# Side-chain chemistry at a nanobody interface with a DUF6303 family protein

A binding site made of β-strands and their flanking loops poses a mixed chemical problem. Exposed aliphatic and aromatic side chains favor burial, while the polar and charged groups among them must either find partners or keep their water. The target here, a DUF6303 family protein from Streptomyces, presented such a surface to a 125-residue nanobody. Nothing was assayed: every structure and every effect on binding was predicted by a model.

Target sequence: MSRLEGPREFVAQLSVWEGCWRLYVVVLGSAERWPEFSFGRGLVVPSVQERSRALDRLGYVLADGARWEWSEDSEIPDDPGSPVLLIGSVRVCSRTEAAL

Starting nanobody: QVQLVESGGGSVQAGGSLRLSCAASGSTSRRLNYGWFRQAPGKEREGVAALPYFGGSTYYANSVKGRFTVSLDNAKNTVYLQMNSLKPEDTALYYCAAKLPGGPPPEGGNSMDYWGQGTQVTVSA

Folding the sequences together gives this model.
Amino acid sequence: MSRLEGPREFVAQLSVWEGCWRLYVVVLGSAERWPEFSFGRGLVVPSVQERSRALDRLGYVLADGARWEWSEDSEIPDDPGSPVLLIGSVRVCSRTEAAL
Amino acid sequence: QVQLVESGGGSVQAGGSLRLSCAASGSTSRRLNYGWFRQAPGKEREGVAALPYFGGSTYYANSVKGRFTVSLDNAKNTVYLQMNSLKPEDTALYYCAAKLPGGPPPEGGNSMDYWGQGTQVTVSA
Repeated sequence: MSRLEGPREFVAQLSVWEGCWRLYVVVLGSAERWPEFSFGRGLVVPSVQERSRALDRLGYVLADGARWEWSEDSEIPDDPGSPVLLIGSVRVCSRTEAAL
Repeated sequence: QVQLVESGGGSVQAGGSLRLSCAASGSTSRRLNYGWFRQAPGKEREGVAALPYFGGSTYYANSVKGRFTVSLDNAKNTVYLQMNSLKPEDTALYYCAAKLPGGPPPEGGNSMDYWGQGTQVTVSA
């Protein structure tokens, strides 16, 4: 018999768009906009503490054992000569569900 | 540009299994957030499973949890949906969808960047 499942986990993603670091939570099947936050501080990577505050403002916390992970790609998907796109990702839970 | 092509749909009796495939092309270096959606006649399209582009937890809708499994074969750029213990209420047109990480912010009503054509799954009682 399976154990009681924990809260639903989502992935939060962080990257630069139009000169700002943007953080959003991937919510599949939602008819509404995904939760998002813009830092508005140019290209300096937000600190772990700043990212945590942004997530909390969106109503999310890091999932148990989750760590930020980074990958890179090209800003234009098929153009390796385009600028590097850095993408941060982390597992998160809704704060309400995490408290239950 | 990313193109998604689903296959593997068909008819099956209740209790049966099907495996859907979604071949992704046009983006070999960028890992995508993948999702499986379904739409039954007269109903809104709903998300059933999600595969984040890096090794986080997959997600499943409560109605399919424990019965459906999503996976990715990186070598083939193919996303799978294994559907077990199928029920008549699983009958729907199933779509593969993808979201570019780090792309434009999601717009209301259109949370994914790319959609496949859909593949029909029919489960008879």

Numbering is sequential along each chain and follows no antibody scheme; residues belong to the binder unless assigned to the target. Each variant was made from, and compared with, the best design so far, termed the incumbent.

At the start, CDR1 made polar contacts with target D73 and S74, while CDR2 lay against target residues including V11, L28, I87 and S89. CDR3 reached target W17, W34, P77 and I87.

## G102N + P104D

In CDR3, G102 grazed target S15, Y24 and I87, and P104 rested on target W17. Following G102N + P104D, predicted binding was reduced, and the starting design was retained. The variant could not be placed reliably, so its contacts were unknown. Replacing both a flexible glycine and a rigid proline may have disturbed the loop's shape.

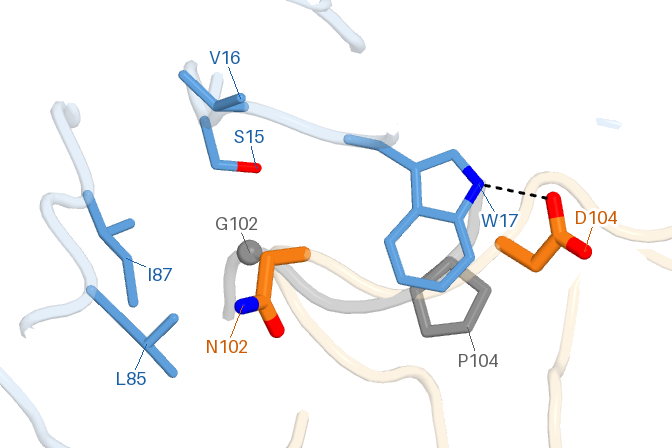
G102N + P104D near target S15, W17 and I87, with old side chains in gray, new ones in orange and target residues in blue. Here and below, any dashes link polar atoms that lie close in one sampled model; a bond that most other predictions lack is treated as absent in the text.

## P106S

P106, also in CDR3, had no persistent contact with the target. Under P106S, modelled binding was improved, and this variant became the incumbent. The backbone of S106 hydrogen-bonded to target R33; elsewhere, R31 gained a salt bridge to target D73, and F54 met target W70. The benefit plausibly came from lifting proline's backbone constraint more than from adding a hydroxyl.

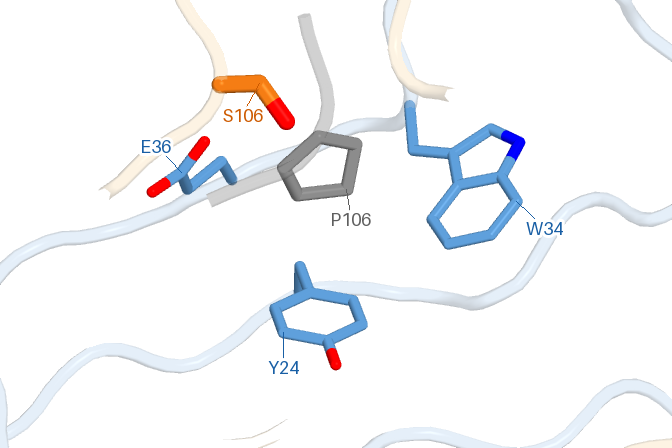
P106S with target Y24, W34 and E36.

## S27T + L100A

S27 in CDR1 lay against target P77, and L100 in CDR3 skimmed target Y24. The prediction was that S27T + L100A, if tested, should come out behind the incumbent. Both contacts survived, but the backbone bond from S106 to target R33 disappeared. An indirect effect on CDR3 was possible, although neither substitution could be singled out.

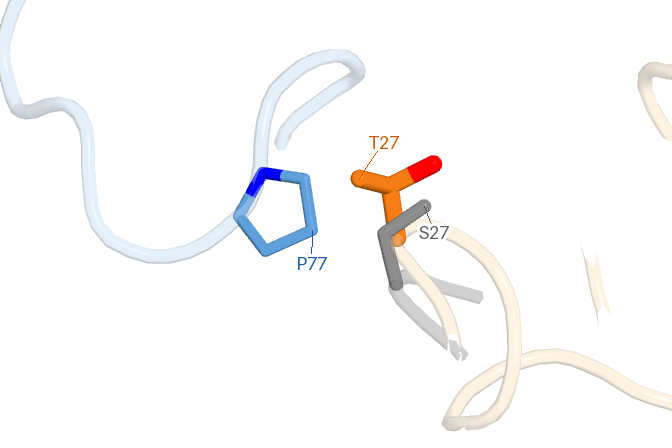
S27T beside target P77.

## S27Y + S111D

While S27 contacted target P77, S111 in CDR3 hydrogen-bonded to the backbone of target E32 and W34 and lay against target R33 and W34. The S27Y + S111D variant was expected to bind more weakly than the incumbent. Y27 added a hydrogen bond to target D73, but D111 disengaged, the binder shifted, and R31 lost its salt bridge. A carboxylate cannot donate hydrogen bonds to backbone carbonyls as a hydroxyl can, which may have contributed.

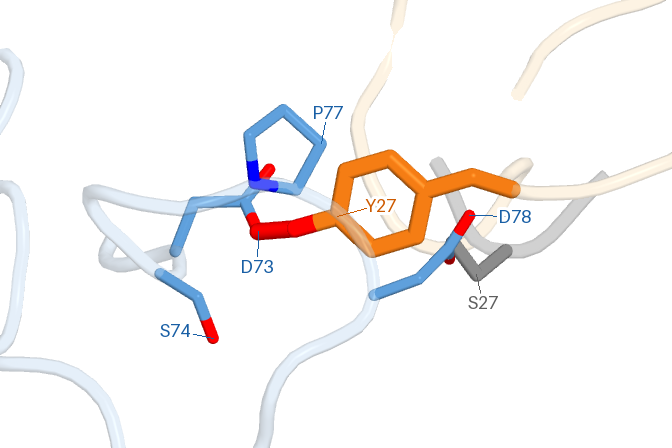
S27Y near target D73, S74, P77 and D78, with the old binder laid onto the new pose.

## E107I

E107 in CDR3 made only marginal contact with target R33. According to the prediction, the E107I variant bound worse than the incumbent. No dependable arrangement of the complex emerged, leaving the loss unexplained by contacts. Glutamate may have offered longer-range attraction to the arginine or kept the loop well solvated.

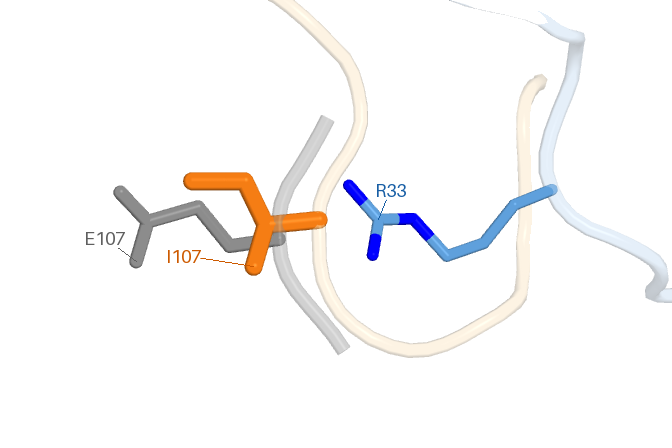
E107I beside target R33.

## P101V + M112Y

Within CDR3, P101 sat on target I87 and M112 on target W34. Following P101V + M112Y, computed binding was enhanced, and both substitutions were carried forward. V101 stayed on target I87, while Y112 spanned target W34 and S30. R31 also gained contact with target L85, and Y53 exchanged its packing on target S71 for target I87. The broad aromatic ring probably suited the surface beside the tryptophan, though the gain could not be divided between the substitutions.

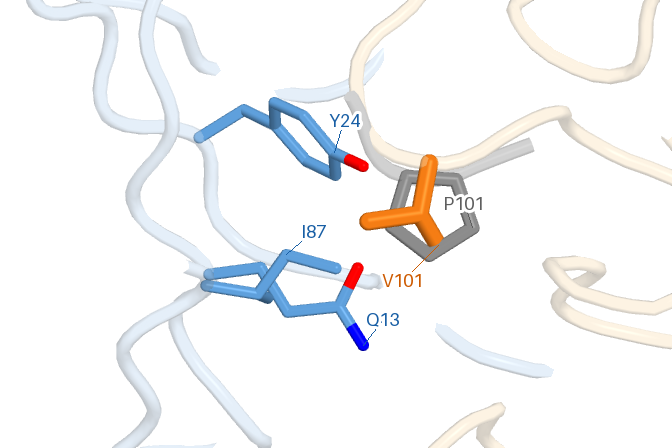
P101V with target Q13, Y24 and I87.

## Y112V

The newly installed Y112, lying across target S30 and W34, was changed to valine. Under Y112V, predicted binding was impaired. V112 packed only against target A31, which N110 no longer contacted. The short, branched side chain apparently could not reach the tryptophan as methionine and tyrosine had.

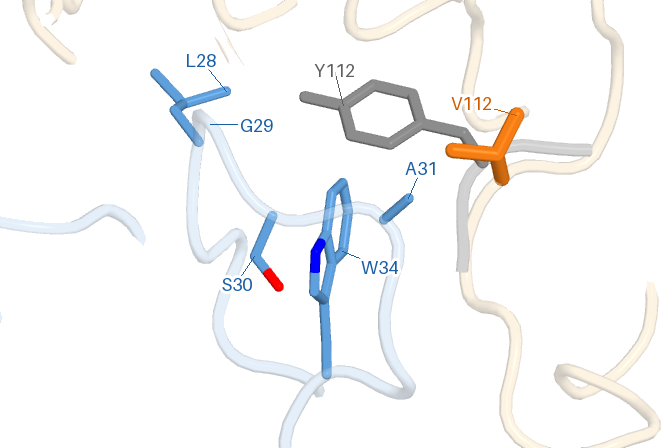
Y112V with target L28, S30, A31 and W34.

## L51T

L51 in CDR2 brushed target L28. If tested, L51T would be expected to come out level with the incumbent, and it was not adopted. T51 was equally peripheral, although Y53 lost contact with target I87. The side chain at position 51 seemed to contribute little to the interface.

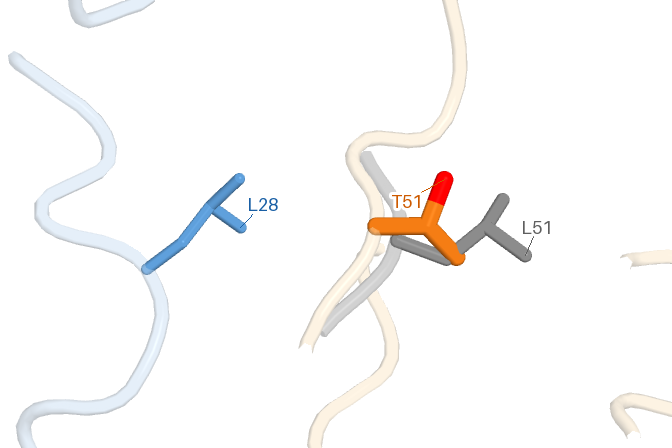
L51T beside target L28.

## T28M

T28 in CDR1 just reached target P77. The T28M variant was expected to bind about as tightly as the incumbent, which was retained. Methionine settled against target P77 and R31 met target I87, but Y53 left target I87 and Y112 left target S30. These gains and losses may have offset each other.

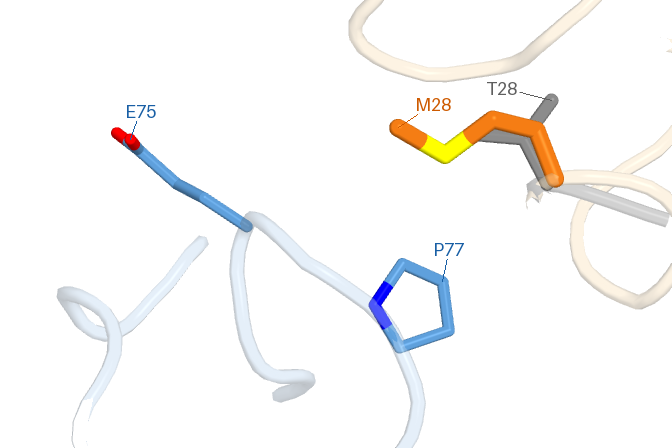
T28M with target E75 and P77.

## N33G

N33 in CDR1 hydrogen-bonded to target Q13 and lay against target V26. According to the prediction, the N33G variant bound worse than the incumbent. Glycine kept neither contact, and the binder moved: R30 found target V16, W17 and E75, while F37 and A50 parted from target G29 and L28, respectively. The amide had probably helped hold the binder in register on the strands.

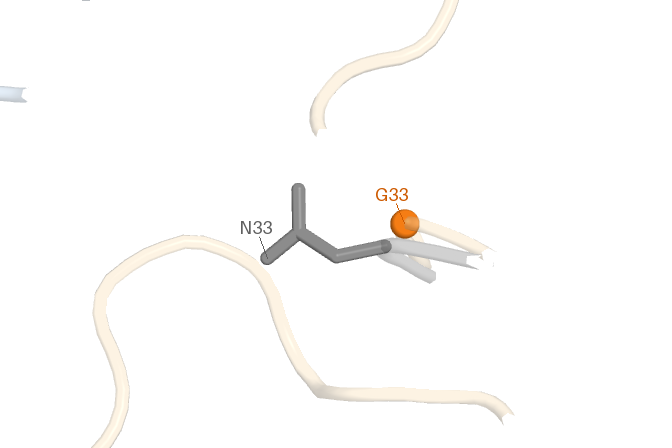
N33G, with the old binder laid onto the new pose and no target residue close enough to draw.

## R31K + Y112R

R31 in CDR1 formed a salt bridge with target D73, packed against target D73 and L85, and bonded to the backbone of target S74; Y112 covered target S30 and W34. Following R31K + Y112R, modelled binding was reduced. In a shifted pose, K31 retained the packing and hydrogen bond but not the salt bridge, and R112 merely grazed target Y24 and E36. Either the lost ion pair or the lost aromatic packing could have been responsible.

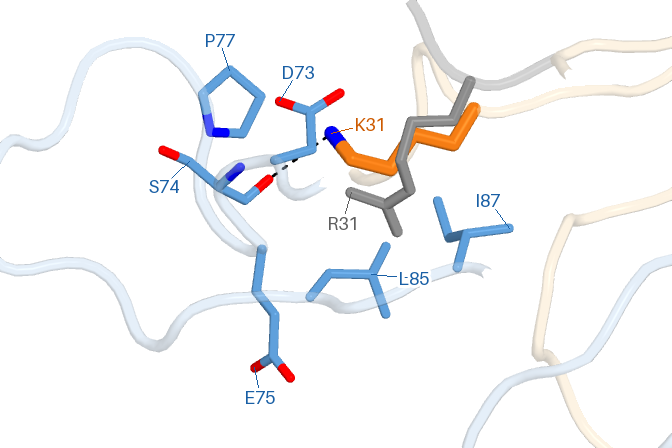
R31K with target D73, S74 and L85.

## P105L

P105 in CDR3 rested against target W17 and R22. Under P105L, predicted binding was essentially preserved, and the incumbent stayed. Leucine contacted target E36 instead, while N110 left target A31. One patch of packing had apparently been traded for another of similar worth.

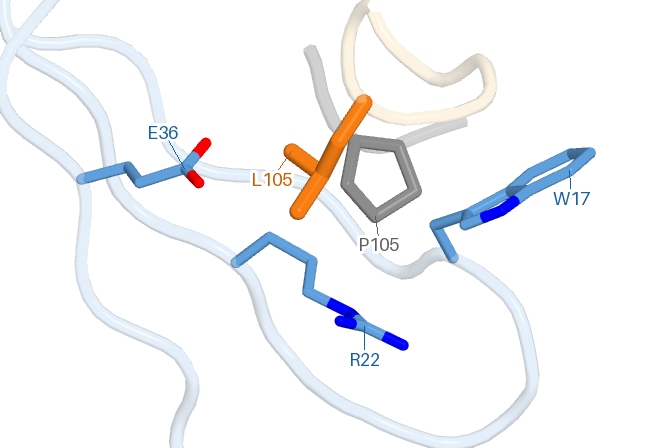
P105L with target W17, R22 and E36.

## Y112T

Threonine next replaced Y112, the partner of target S30 and W34. The prediction was that Y112T, if tested, should fall behind the incumbent. T112 made no lasting contact, and its neighbors N110 and S111 lost their packing on target A31 and W34, respectively. As with valine, a small β-branched residue seemed unable to support this stretch of CDR3.

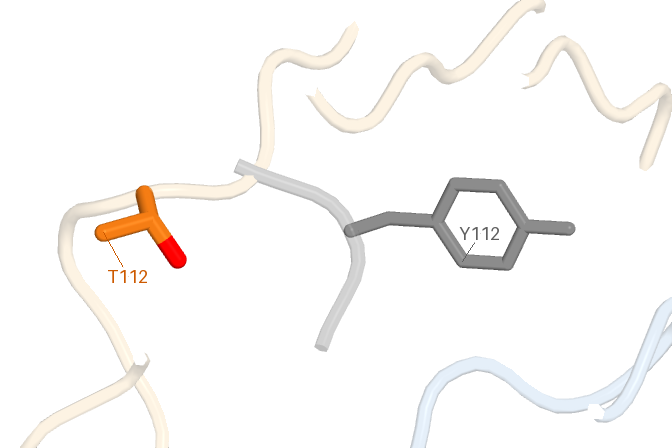
Y112T, with the old binder laid onto the new pose and no target residue within drawing range.

## G103I + S111L

In CDR3, G103 skimmed target W17, while S111 lay against target W34 and bonded to its backbone. The G103I + S111L variant was expected to bind less tightly than the incumbent. I103 packed against target W17 and made a backbone hydrogen bond to target Y24. L111 contacted target R33 and W34 without serine's hydrogen bond, and framework F37 left target S30 and A31. The added packing may not have repaid those losses.

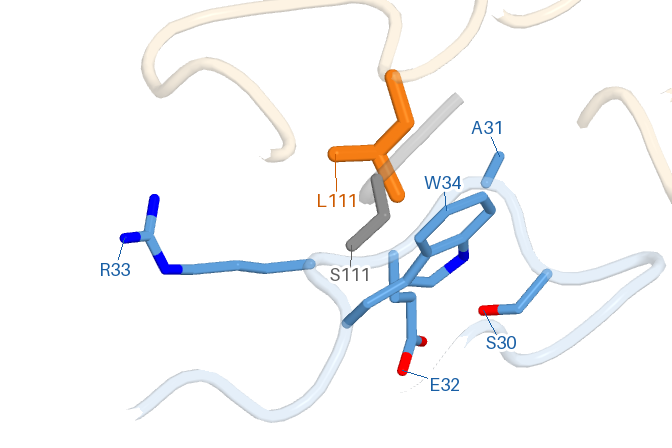
S111L with target E32, R33 and W34.

## S27T + N33G

By this stage S27 only brushed target P77, whereas N33 still engaged target Q13 and V26. According to the prediction, the S27T + N33G variant bound worse than the incumbent. Neither new residue held a contact, and the binder shifted, with R31 losing its packing on target D73. The resemblance to N33G alone suggested that removing the amide was sufficient for the decline.

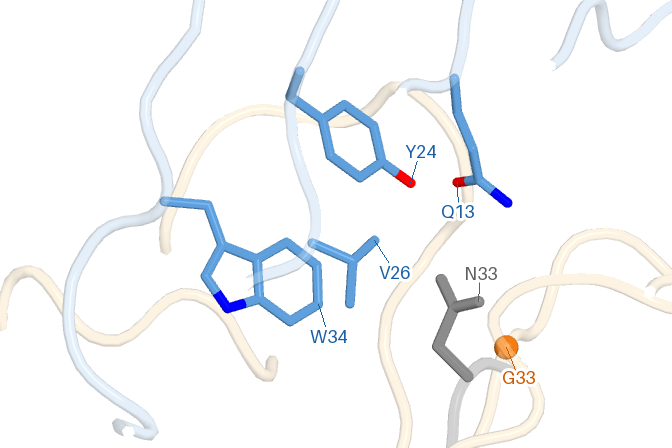
N33G with target Q13, Y24, V26 and W34.

## G103V + S106Y

G103 lay at the edge of target W17, and S106 now only grazed target R33 and E36. Following G103V + S106Y, computed binding was essentially unaltered, and the pair was not kept. V103 met target W17 and P104 met target R22, but P105 lost both partners; Y106 stayed peripheral. The loop seemed to have redistributed its contacts without net benefit.

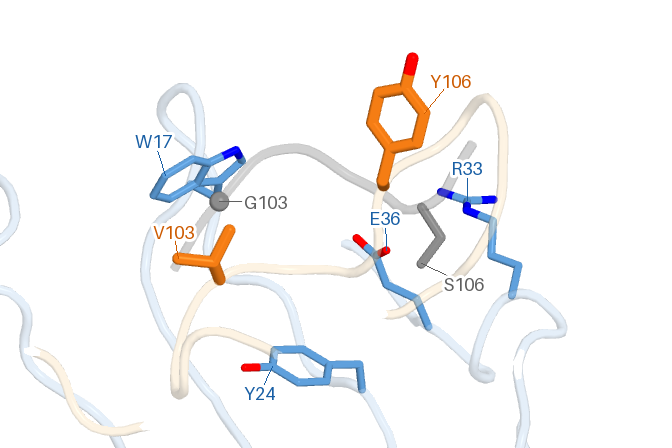
G103V + S106Y with target W17, Y24, R33 and E36.

## Y53F

Y53 in CDR2 lay against target I87. Under Y53F, which removed only the hydroxyl, modelled binding was preserved, and the incumbent was unchanged. F53 kept the same partner, and Y112 gained contact with target A31. The ring alone therefore appeared sufficient at this position.

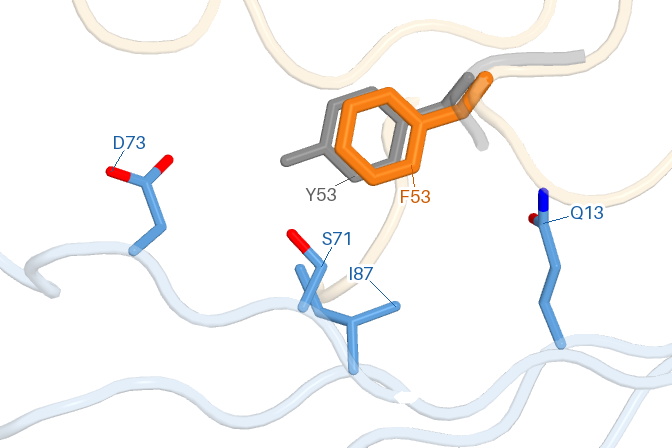
Y53F with target Q13, S71, D73 and I87.

## D113N

D113, near the end of CDR3, had no stable partner on the target. If tested, D113N would be expected to come out ahead of the incumbent, and it was adopted. N113 likewise had no steady contact, but the interface changed elsewhere: R31, N33 and Y59 gained packing on target I87, W34 and F10, respectively, while N33 left target V26 and F37 left target G29 and A31. No direct contact explained the gain; removing the charge may have altered the loop or eased repulsion from an acidic target.

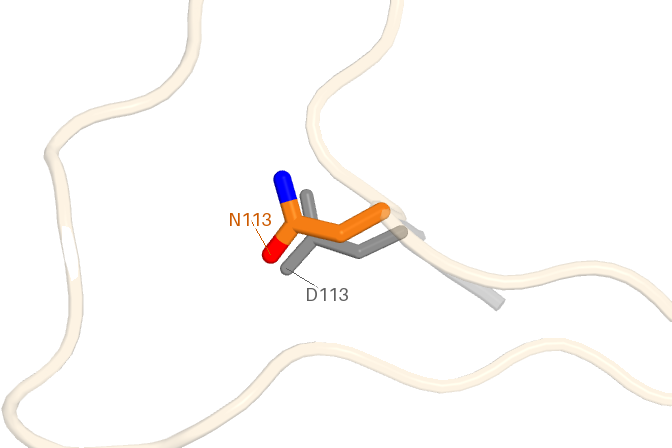
D113N, with no target residue near enough to be drawn.

## N33Y + G103K

N33 now hydrogen-bonded to target Q13 and Y24 and touched target W34, while G103 still skimmed target W17. The N33Y + G103K variant was expected to bind more weakly than the incumbent. Y33 kept the bond to target Q13 and met target V26 and L28, but gave up target Y24 and W34. K103 lay against target W17, and P52 left target V11. Tyrosine may have been too bulky for asparagine's polar niche, although a cost from lysine could not be excluded.

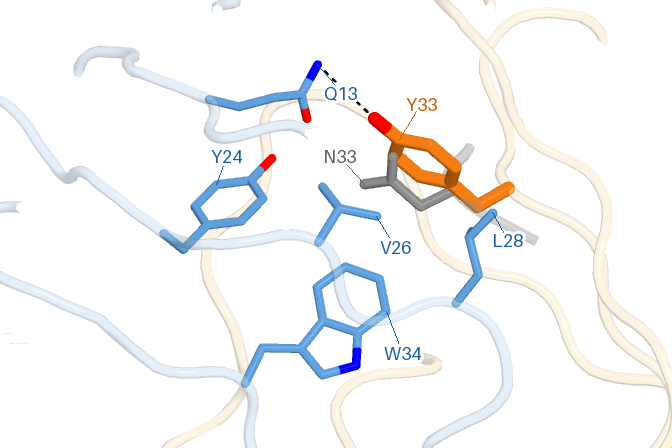
N33Y with target Q13, Y24, V26, L28 and W34.

## The resulting design: P101V + P106S + M112Y + D113N

The best design overall carried P101V + P106S + M112Y + D113N, all in CDR3. It was predicted to bind far better than the starting nanobody, with moderate confidence in the modelled interface.

Final sequence: QVQLVESGGGSVQAGGSLRLSCAASGSTSRRLNYGWFRQAPGKEREGVAALPYFGGSTYYANSVKGRFTVSLDNAKNTVYLQMNSLKPEDTALYYCAAKLVGGPPSEGGNSYNYWGQGTQVTVSA

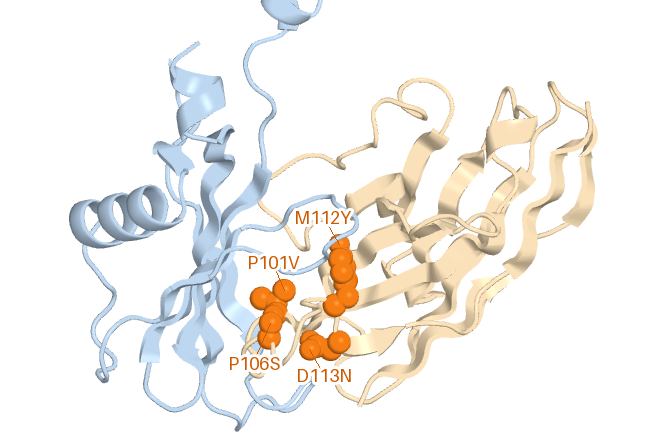
The whole final complex, with the target in pale blue, the binder in pale orange and side chains that differ from the start as orange spheres.

## What the target favored in a binder

In CDR1, the predictions favored polar anchors: arginines at positions 30 and 31 paired with target D73, and a compact amide at 33 bonded to target Q13 and Y24. CDR2 supplied aromatic packing, with F54 on target E69, W70, S71, I87 and S89, and Y59 on target F10 and V26 to L28, although neither was varied. In CDR3, K99 covered target Y24 and W34, V101 met target I87, and P104 and P105 rested on target W17. The preferred arrangement at target W34 combined a small hydrogen-bonding residue at 111 with a large aromatic one at 112. The predictions also favored serine over proline at 106 and neutral asparagine over aspartate at 113.

They disfavored glycine at 33, small β-branched residues at 112, and isoleucine in place of E107. Replacements of R31 or S111, and G102N + P104D, also lowered predicted binding, but that evidence came only from paired substitutions. Positions 28, 51, 53 and 105 tolerated the changes tried without benefit. Overall, the predictions favored keeping the polar anchors and the packing around target W34 over adding hydrophobic bulk at the margins.